# Shaping a minibinder along a tyrosine-rich strand

A tyrosine marked the heart of this site, offering its backbone for strand pairing and its ring for packing beside a helix. It belonged to the target, an endonuclease/exonuclease/phosphatase family protein from Corallococcus. Every structure and effect on binding described here came from computation, not experiment.

Target sequence: MTFNLAFAENVSEAITALTRPPLAEADVIAMQEMDATSVDRIARELGLAYVYYPASVQVDGDDFGNALLSRWPITADRKINLPHDDPYHQQHRIAVVATLDIRGTPVQVVSVHNATPIVGLSGRLDQAETIIDAVDGTEPLQVIAGDFNTSDPGSLKQTVKLFSERGYQWASEGVGDTVDSVIGGLPLDSVFVRGLSAVDRGVDRRPAGSDHHPVWVRFAWPP

Starting minibinder, 92 residues: MPFPDPRDFDDPDSSRFIGFLTDDGIHVDIFFGRRRRRDDDDDDRFDDVMSVFVYDEDTGRAYTLDVESDDEDDARAAAAELAAFAAASRSR

Predicted starting complex, target first:
């Protein structure tokens, strides 16, 4: 599952949503726009292990970053610094990598938060390529999930093309829009995979305390 | 907040948090960060800081410990010992 919590403003609503099927079945959750306190609270309520890296600090002093939550042990973690900072708040963007021990098999999972469209398509493609380069050849089983800010007709197509050319499948293909906005639905959130088979997918459009909707993918096991 | 705010440390670029639940039902959080050395006016010198937070929901007791080390295994070992202590203290 990938879920952007919109500055973690409605954590109680998010927890309520995450405890309902099919979301309650999630073994791994990639989160964006989080603070440390909100990640810890969600992880405690769900009984999950977590890693959290702040990317920047907001104007009001709250930290802002990415997390990965997991039912399985997290055996390694790291941060990937993304190029092209947001010019308004000097918002730095990151990806978080966790290596999971899934029944004795290592799986790498990445929580992505690309810059907003103000950076432009070439900058967001550079961000996606930076992530792929950083994890290329490290593990055969990889899930790269998050908010790619693919809001214009070209950005989604080009982002999917980049991942496809690098040997990834678009595991969340066909789920449609993942964000409600004043200009309509936007397909900002995606899941890409290598070495695993996606057997089902969806988006939960019920209220969850965010303008983003959780995007989930079910993988076959063993791979 | 039961564990350090990244704003209390030198910069967020060196900060990360982990958490998990032990088999005994003890919540563990570990903060990893860096703090500028007080006795050195040079911005190039930092100490690694690791803060362990342990919470027992059953007793409502919380425990904290700072580990000044460059080895994350020291903080993980300290967390395990403190969590075991918290679990053993339930009967007291």
């Amino acid at each position: 599952m990938t879920f952007n919590l919109a500055f973690a403003e409605n954590v109680s609503e998010a927890i309520t949503a995450l405890t309902r099927p099919p979301l309650a079945e999630a073994d791994v959750i990639a989160m964006q726009e989080m603070d440390a306190t909100s990640v810890d609270r969600i992880a405690r309520e769900l009984g999950l292990a977590y890693v959290y890296y702040p990317a920047s600090v907001q104007v009001d002093g709250d930290d802002f970053g990415n997390a990965l939550l997991s039912r399985w042990p997290i055996t390694a973690d790291r941060k990937i610094n993304l190029p092209h900072d947001d010019p308004y708040h000097q918002q730095h963007r990151i990806a978080v990598v966790a290596t999971l021990d899934i029944r004795g098999t290592p799986v790498q999972v990445v929580s992505v938060h690309n810059a907003t469209p103000i950076v432009g398509l070439s900058g967001r493609l550079d961000q996606a390529e930076t992530i792929i380069d950083a994890v290329d050849g490290t593990e055969p089983l990889q899930v790269i999930a998050g908010d790619f800010n693919t809001s214009d007709p070209g950005s989604l197509k080009q982002t999917v093309k980049l991942f496809s050319e690098r040997g990834y499948q678009w595991a969340s293909e066909g789920v449609g829009d993942t964000v409600d906005s004043v200009i309509g639905g936007l397909p900002l959130d995606s899941v890409f995979v290598r070495g695993l088979s996606a057997v089902d997918r969806g988006v939960d459009r019920r209220p969850a305390g965010s303008d983003h909707h959780p995007v989930w993918v079910r993988f076959a096991w063993p791979p | 907040m039961p564990f350090p705010d990244p704003r209390d440390f030198d910069d967020p670029d060196s900060s990360r948090f982990i958490g998990f639940l032990t088999d005994d039902g003890i919540h563990v959080d570990i903060f990893f960060g860096r703090r500028r050395r007080r006795d050195d006016d040079d911005d190039d010198r930092f100490d690694d800081v690791m803060s362990v937070f342990v919470y027992d929901e059953d007793t409502g007791r919380a425990y904290t410990l700072d580990v000044e080390s460059d080895d994350e295994d020291d903080a993980r070992a300290a967390a395990a010992e403190l969590a075991a202590f918290a679990a053993a203290s339930r009967s007291r």

That tyrosine was target Y50. The binder's first strand ran alongside it, with G19 and F17 forming backbone hydrogen bonds to target Y50 and Y52, respectively. On the binder's second strand, H27 and D29 faced the target helix carrying D40 and R44. Each mutant was made from, and compared with, the best design so far, called the incumbent.

## P12->R/G19->W/D29->T

The predicted verdict on these swaps was greatly reduced binding. Binder P12 had rested on target P54 and V57, G19 had paired with target Y50, and D29 had formed a salt bridge with target R44. No reliable complex emerged. Tryptophan may have crowded the paired strands where glycine had fitted, although its effect was not isolated.

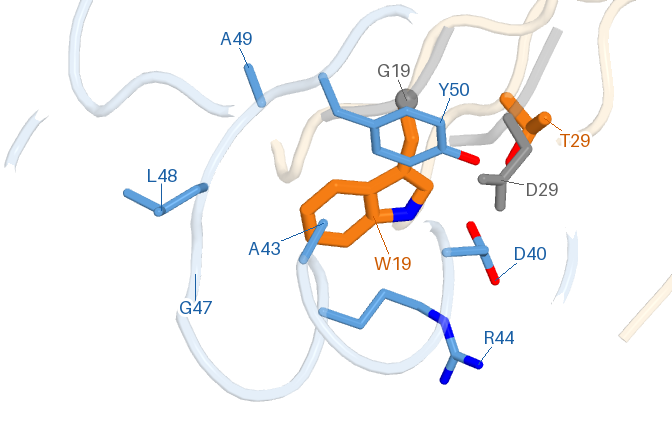
G19->W/D29->T near target D40, R44 and Y50, with old side chains gray, new ones orange and target residues blue. These views use one predicted model apiece and draw its polar contacts as dashes; the text goes by what most predictions agree on, which may be fewer bonds.

## M1->I/P12->Q/R16->N/D29->N

This change left the binder's predicted hold far looser. Binder M1 had only grazed the target, but P12 had supplied packing, and R16 and D29 had formed salt bridges with target D77 and R44. Neutral asparagines could preserve neither charge pair, which may explain why the mutant could not be placed with confidence.

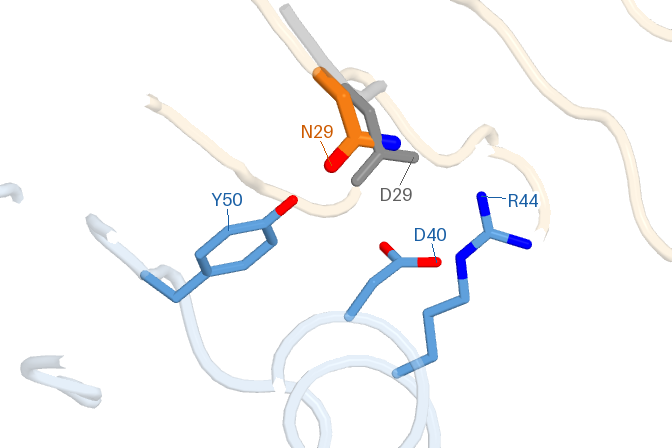
D29->N laid onto the incumbent's pose, beside target D40, R44 and Y50.

## F3->P/D23->P/D29->T/E57->L

With these swaps, the binder was expected to bind about as tightly, and the incumbent stayed. Binder T29 gave up aspartate's bonds to target R44 and Y50, but hydrogen-bonded to target D40, formerly a like-charged neighbour. Binder H27 also bonded to that aspartate, L57 reached target R44, P3 met target T37, and P23 made no lasting contact. Gains and losses may have cancelled.

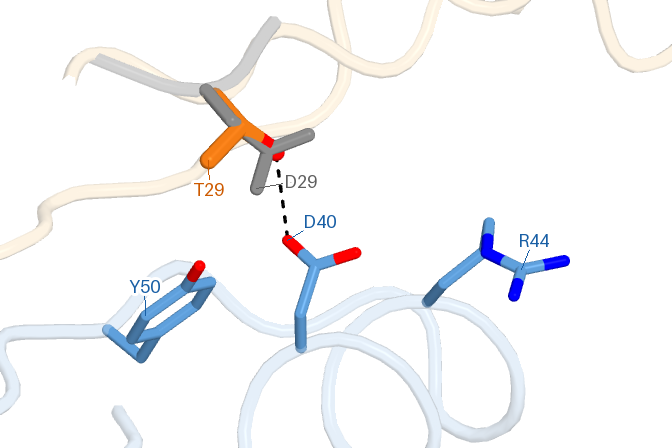
D29->T beside target D40, R44 and Y50.

## S15->E/R16->S/F17->M/I18->M

The computed verdict on this run of swaps was much weaker binding. The original residues had covered target Y50 through P54, and their replacements yielded no dependable pose. Serine could not reproduce the salt bridge to target D77, and flexible methionines perhaps supported the strand less well than an aromatic ring and a branched side chain.

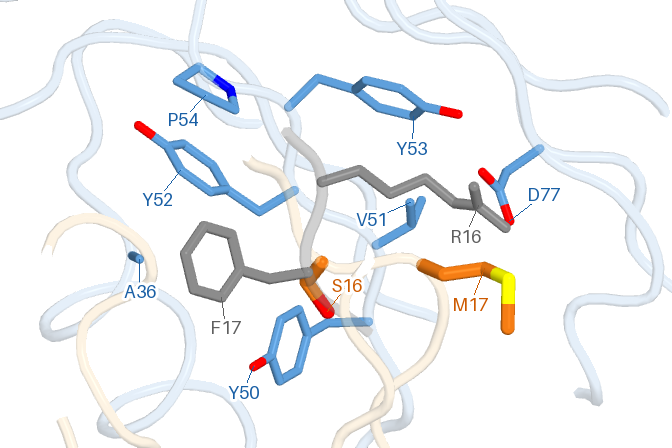
R16->S/F17->M laid onto the incumbent's pose, near target Y50, Y52, Y53 and D77.

## F17->D/I18->L

The effect of this pair was a far looser predicted hold. Binder F17 had nestled among target A36, Y50 and Y52, while I18 had leaned on target V51. The mutant had no convincing bound arrangement. Aspartate was the likelier cause, since burying a charge among nonpolar groups is costly, but leucine could have contributed.

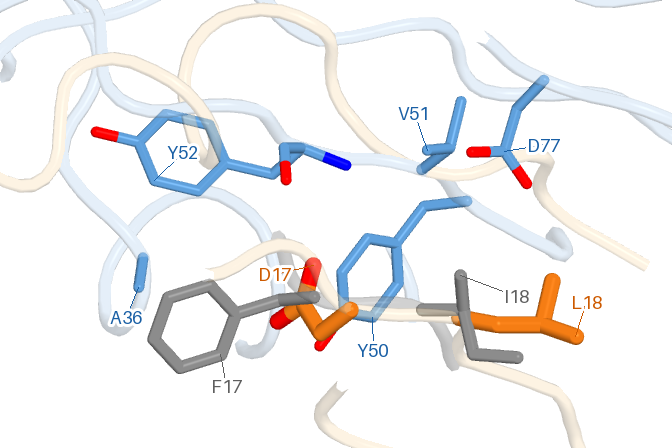
F17->D/I18->L superimposed on the incumbent's pose, near target A36, Y50, V51 and Y52.

## M1->L/F3->R/R16->W/D29->Y

With these swaps, the binder was expected to bind much less tightly. Binder F3 had lain against target A36 and D40, and both R16 and D29 had paired with opposite charges. Large neutral rings at those last two positions probably traded attraction for crowding, though no trustworthy complex was available to show it.

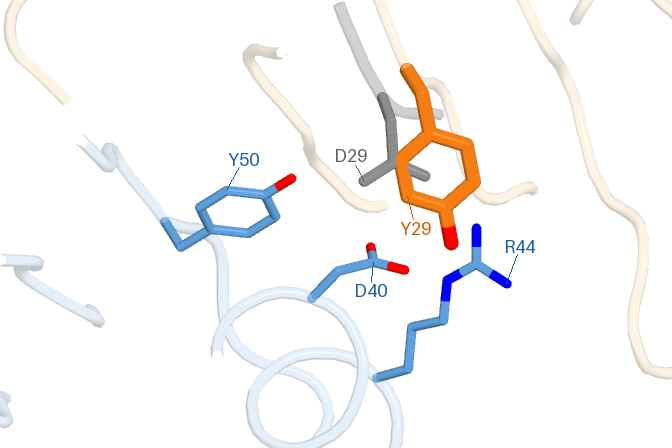
D29->Y laid onto the incumbent's pose, beside target D40, R44 and Y50.

## F3->P/R7->K/S15->L

The predicted verdict here was essentially unchanged binding, and the swaps were not kept. Binder P3 touched target A36 and T37, leaving D40. Binder K7 retained arginine's contact with target G61 and added a hydrogen bond to the target D60 backbone, while L15 sat on target P54 as serine had. These loop positions seemed fairly tolerant.

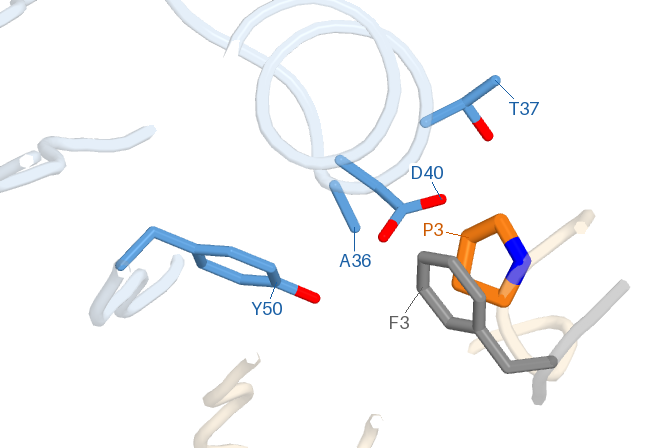
F3->P near target A36, T37 and D40.

## R16->F/F17->H/I18->L

This change made the modelled hold far looser. The original trio had gripped target Y50 through Y53, whereas the mutant could not be positioned reliably. Rings alone were apparently insufficient: phenylalanine lacked the charge to pair with target D77, and histidine was smaller and more polar than binder F17.

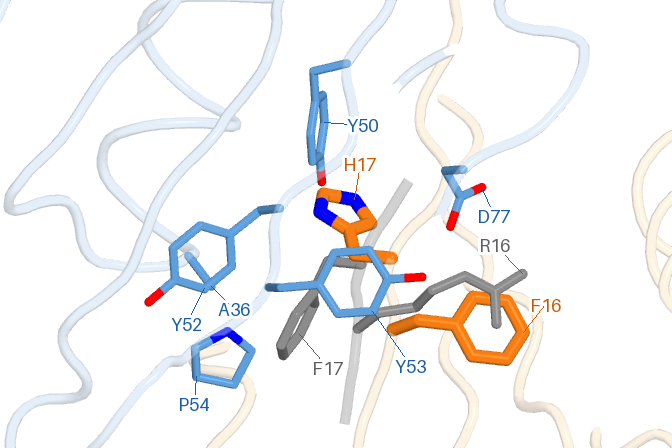
R16->F/F17->H superimposed on the incumbent's pose, near target Y50, Y52, Y53 and D77.

## L21->P/H27->F

With this pair, the binder was expected to bind more tightly, and the mutant became the incumbent. Binder L21 had made no lasting contact, but P21 settled against target G47 and L48. Binder H27 had touched target R44, whereas F27 also reached target A43 and Y50. Proline plausibly fitted the target loop, and phenylalanine the nonpolar surface between helix and strand. Either could have driven the gain.

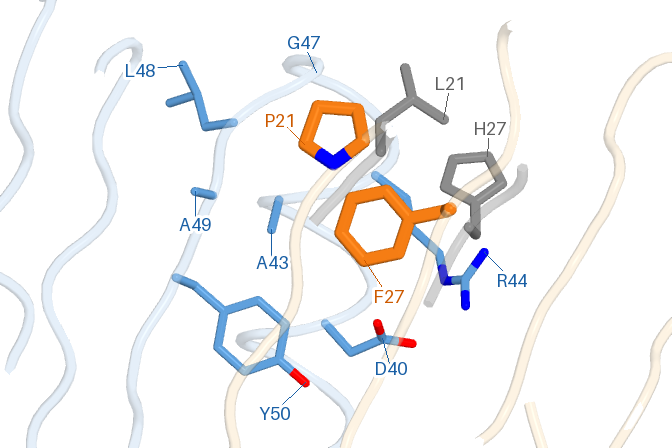
L21->P/H27->F near target A43, R44, G47, L48 and Y50.

## D13->E/G19->D

The computed verdict on these swaps was sharply reduced binding. In the incumbent, binder D13 had formed a salt bridge with target K79, and G19 had paired with target Y50. No credible pose remained. Because glutamate preserved the charge at position 13, suspicion fell on the charged side chain added where the backbones met.

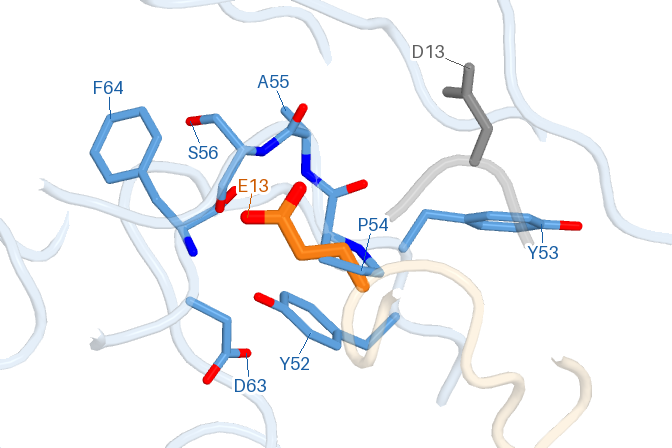
D13->E laid onto the incumbent's pose, near target Y53, P54, A55 and S56.

## F3->L/D13->E/D73->A

This change tightened the predicted hold, and all three swaps were carried forward. Binder L3 kept phenylalanine's contacts with target A36 and D40, and position 73 stayed out of the interface. Binder E13 held target K79 through a backbone hydrogen bond instead of a salt bridge, and also lay against target S56 and V57. Its extra length may have helped. Its acceptance here further implicated G19->D in the preceding loss.

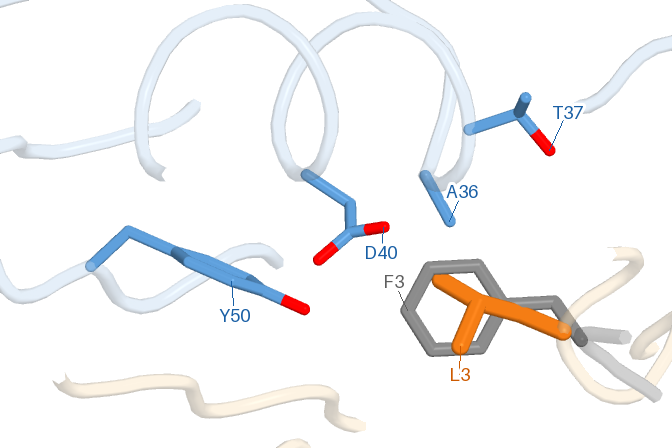
F3->L near target A36, T37 and D40.

## E13->A/R16->Q/F27->A

With these swaps, the binder was expected to bind far less tightly. Binder A13 lost the packing against target S56 and V57, while A27 left target A43 and Y50 and merely brushed R44. Binder Q16 still lay on target Y53 but offered target D77 a hydrogen bond in place of a salt bridge. Lost surface and lost charge probably both mattered.

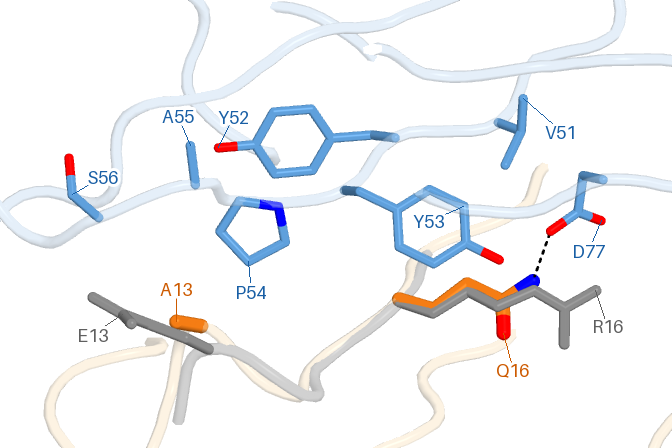
E13->A/R16->Q near target Y53, S56 and D77.

## R7->Y/I18->F

The predicted verdict on this pair was reduced binding. Binder Y7 touched target V57 as arginine had, and F18 reached beyond target V51 to I74. Elsewhere, binder P21 gained packing, but L3, E13 and S15 lost contacts with target A36, S56 and P54, respectively. The added rings may have shifted how the binder sat.

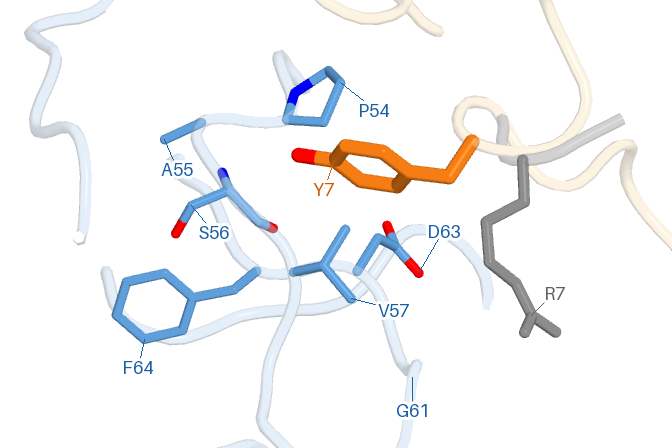
R7->Y near target V57, G61 and D63.

## L3->F/R7->Q/I18->F/F27->L

The effect of this change was a looser modelled hold. Binder F3 added target T37, Q7 met target G61 instead of V57, and F18 again reached target I74. Binder L27 kept target R44 but lost A43 and Y50, suggesting that leucine could not span the gap as a ring did. The recurring I18->F was also a possible cause.

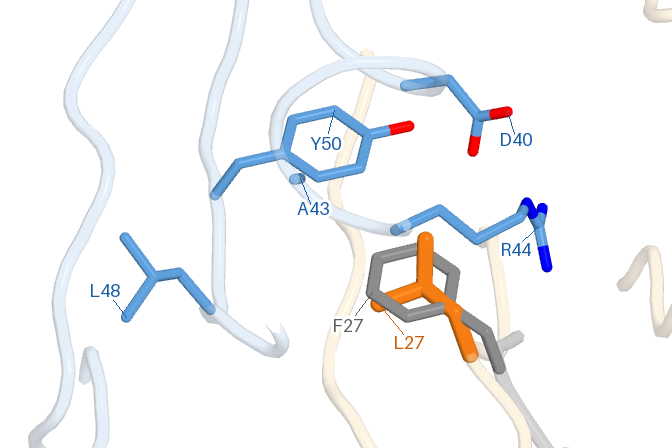
F27->L near target A43, R44 and Y50.

## R7->K/F20->W/D29->T/R45->D

With these swaps, the binder was expected to bind more tightly, making this mutant the incumbent. Binder T29 again exchanged the bonds to target R44 and Y50 for a hydrogen bond to D40, removing a like-charge pairing. Binder W20 stayed on target A49, K7 only skimmed the surface, and D45 made no lasting contact. Relief of repulsion may have helped, but D29->T had also appeared in a mutant with no net gain, so the contacts did not settle the cause.

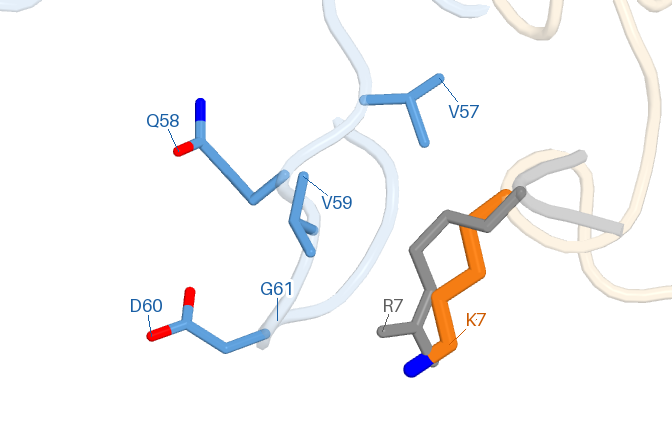
R7->K near target V57, D60 and G61.

## P6->A/S15->L/L65->V

The computed verdict on this trio was reduced binding. Binder A6 kept proline's contact with target D63 and added V57, L15 remained on target P54, and position 65 stayed off the interface. Binder E13 gained a salt bridge to target K79 but lost target S56. These contacts did not clearly explain the decline, though removing proline may have loosened the binder's loop.

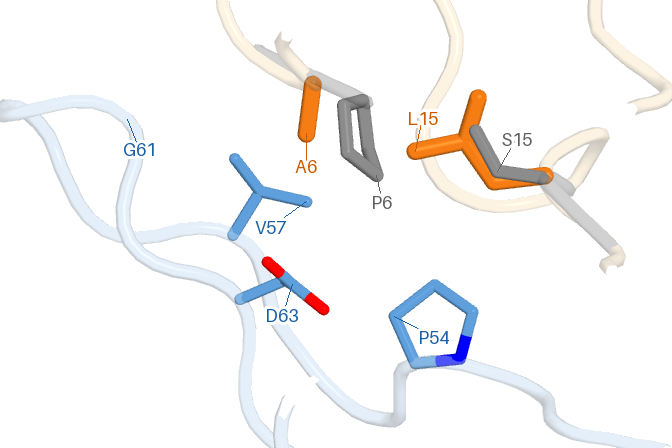
P6->A/S15->L near target P54, V57 and D63.

## What the target wanted from a binder

The best design carried F3->L/R7->K/D13->E/F20->W/L21->P/H27->F/D29->T/R45->D/D73->A and was predicted to bind far better than the start.

Final sequence: MPLPDPKDFDDPESSRFIGWPTDDGIFVTIFFGRRRRRDDDDDDDFDDVMSVFVYDEDTGRAYTLDVESDDEADARAAAAELAAFAAASRSR

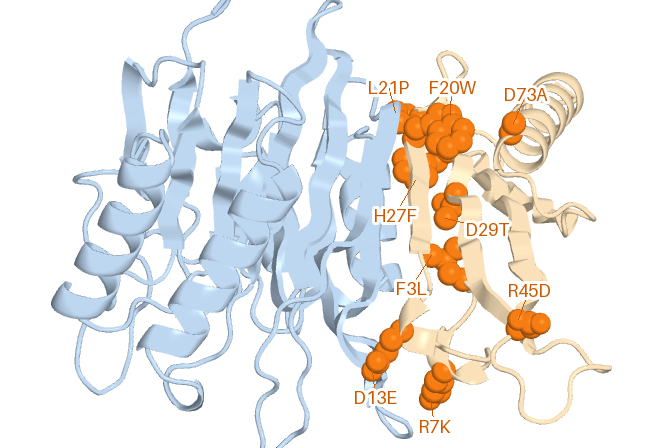
The final complex, with the target pale blue, the binder pale orange and side chains that differ from the start as orange spheres.

Because swaps always came in groups, the preferences of single positions remained inferences. The predictions favored a binder strand paired with target Y50 and Y52, bearing a positive R16 for target D77 and Y53, a nonpolar aromatic F17 for target A36, Y50 and Y52, a branched I18 for target V51, and glycine at 19. Every mutant that altered this stretch had weaker predicted binding.

Around that core, the predictions favored binder F27 spanning the target's helix and strand, P21 against target G47 and L48, a long E13 reaching target S56 and V57, and a small, neutral, polar T29 beside target D40. Binder positions 3 and 7 accepted more variety. The changes to avoid were removing the charge at 16, replacing the phenyl ring at 17 or 27, enlarging 18, and adding bulk or charge at 19.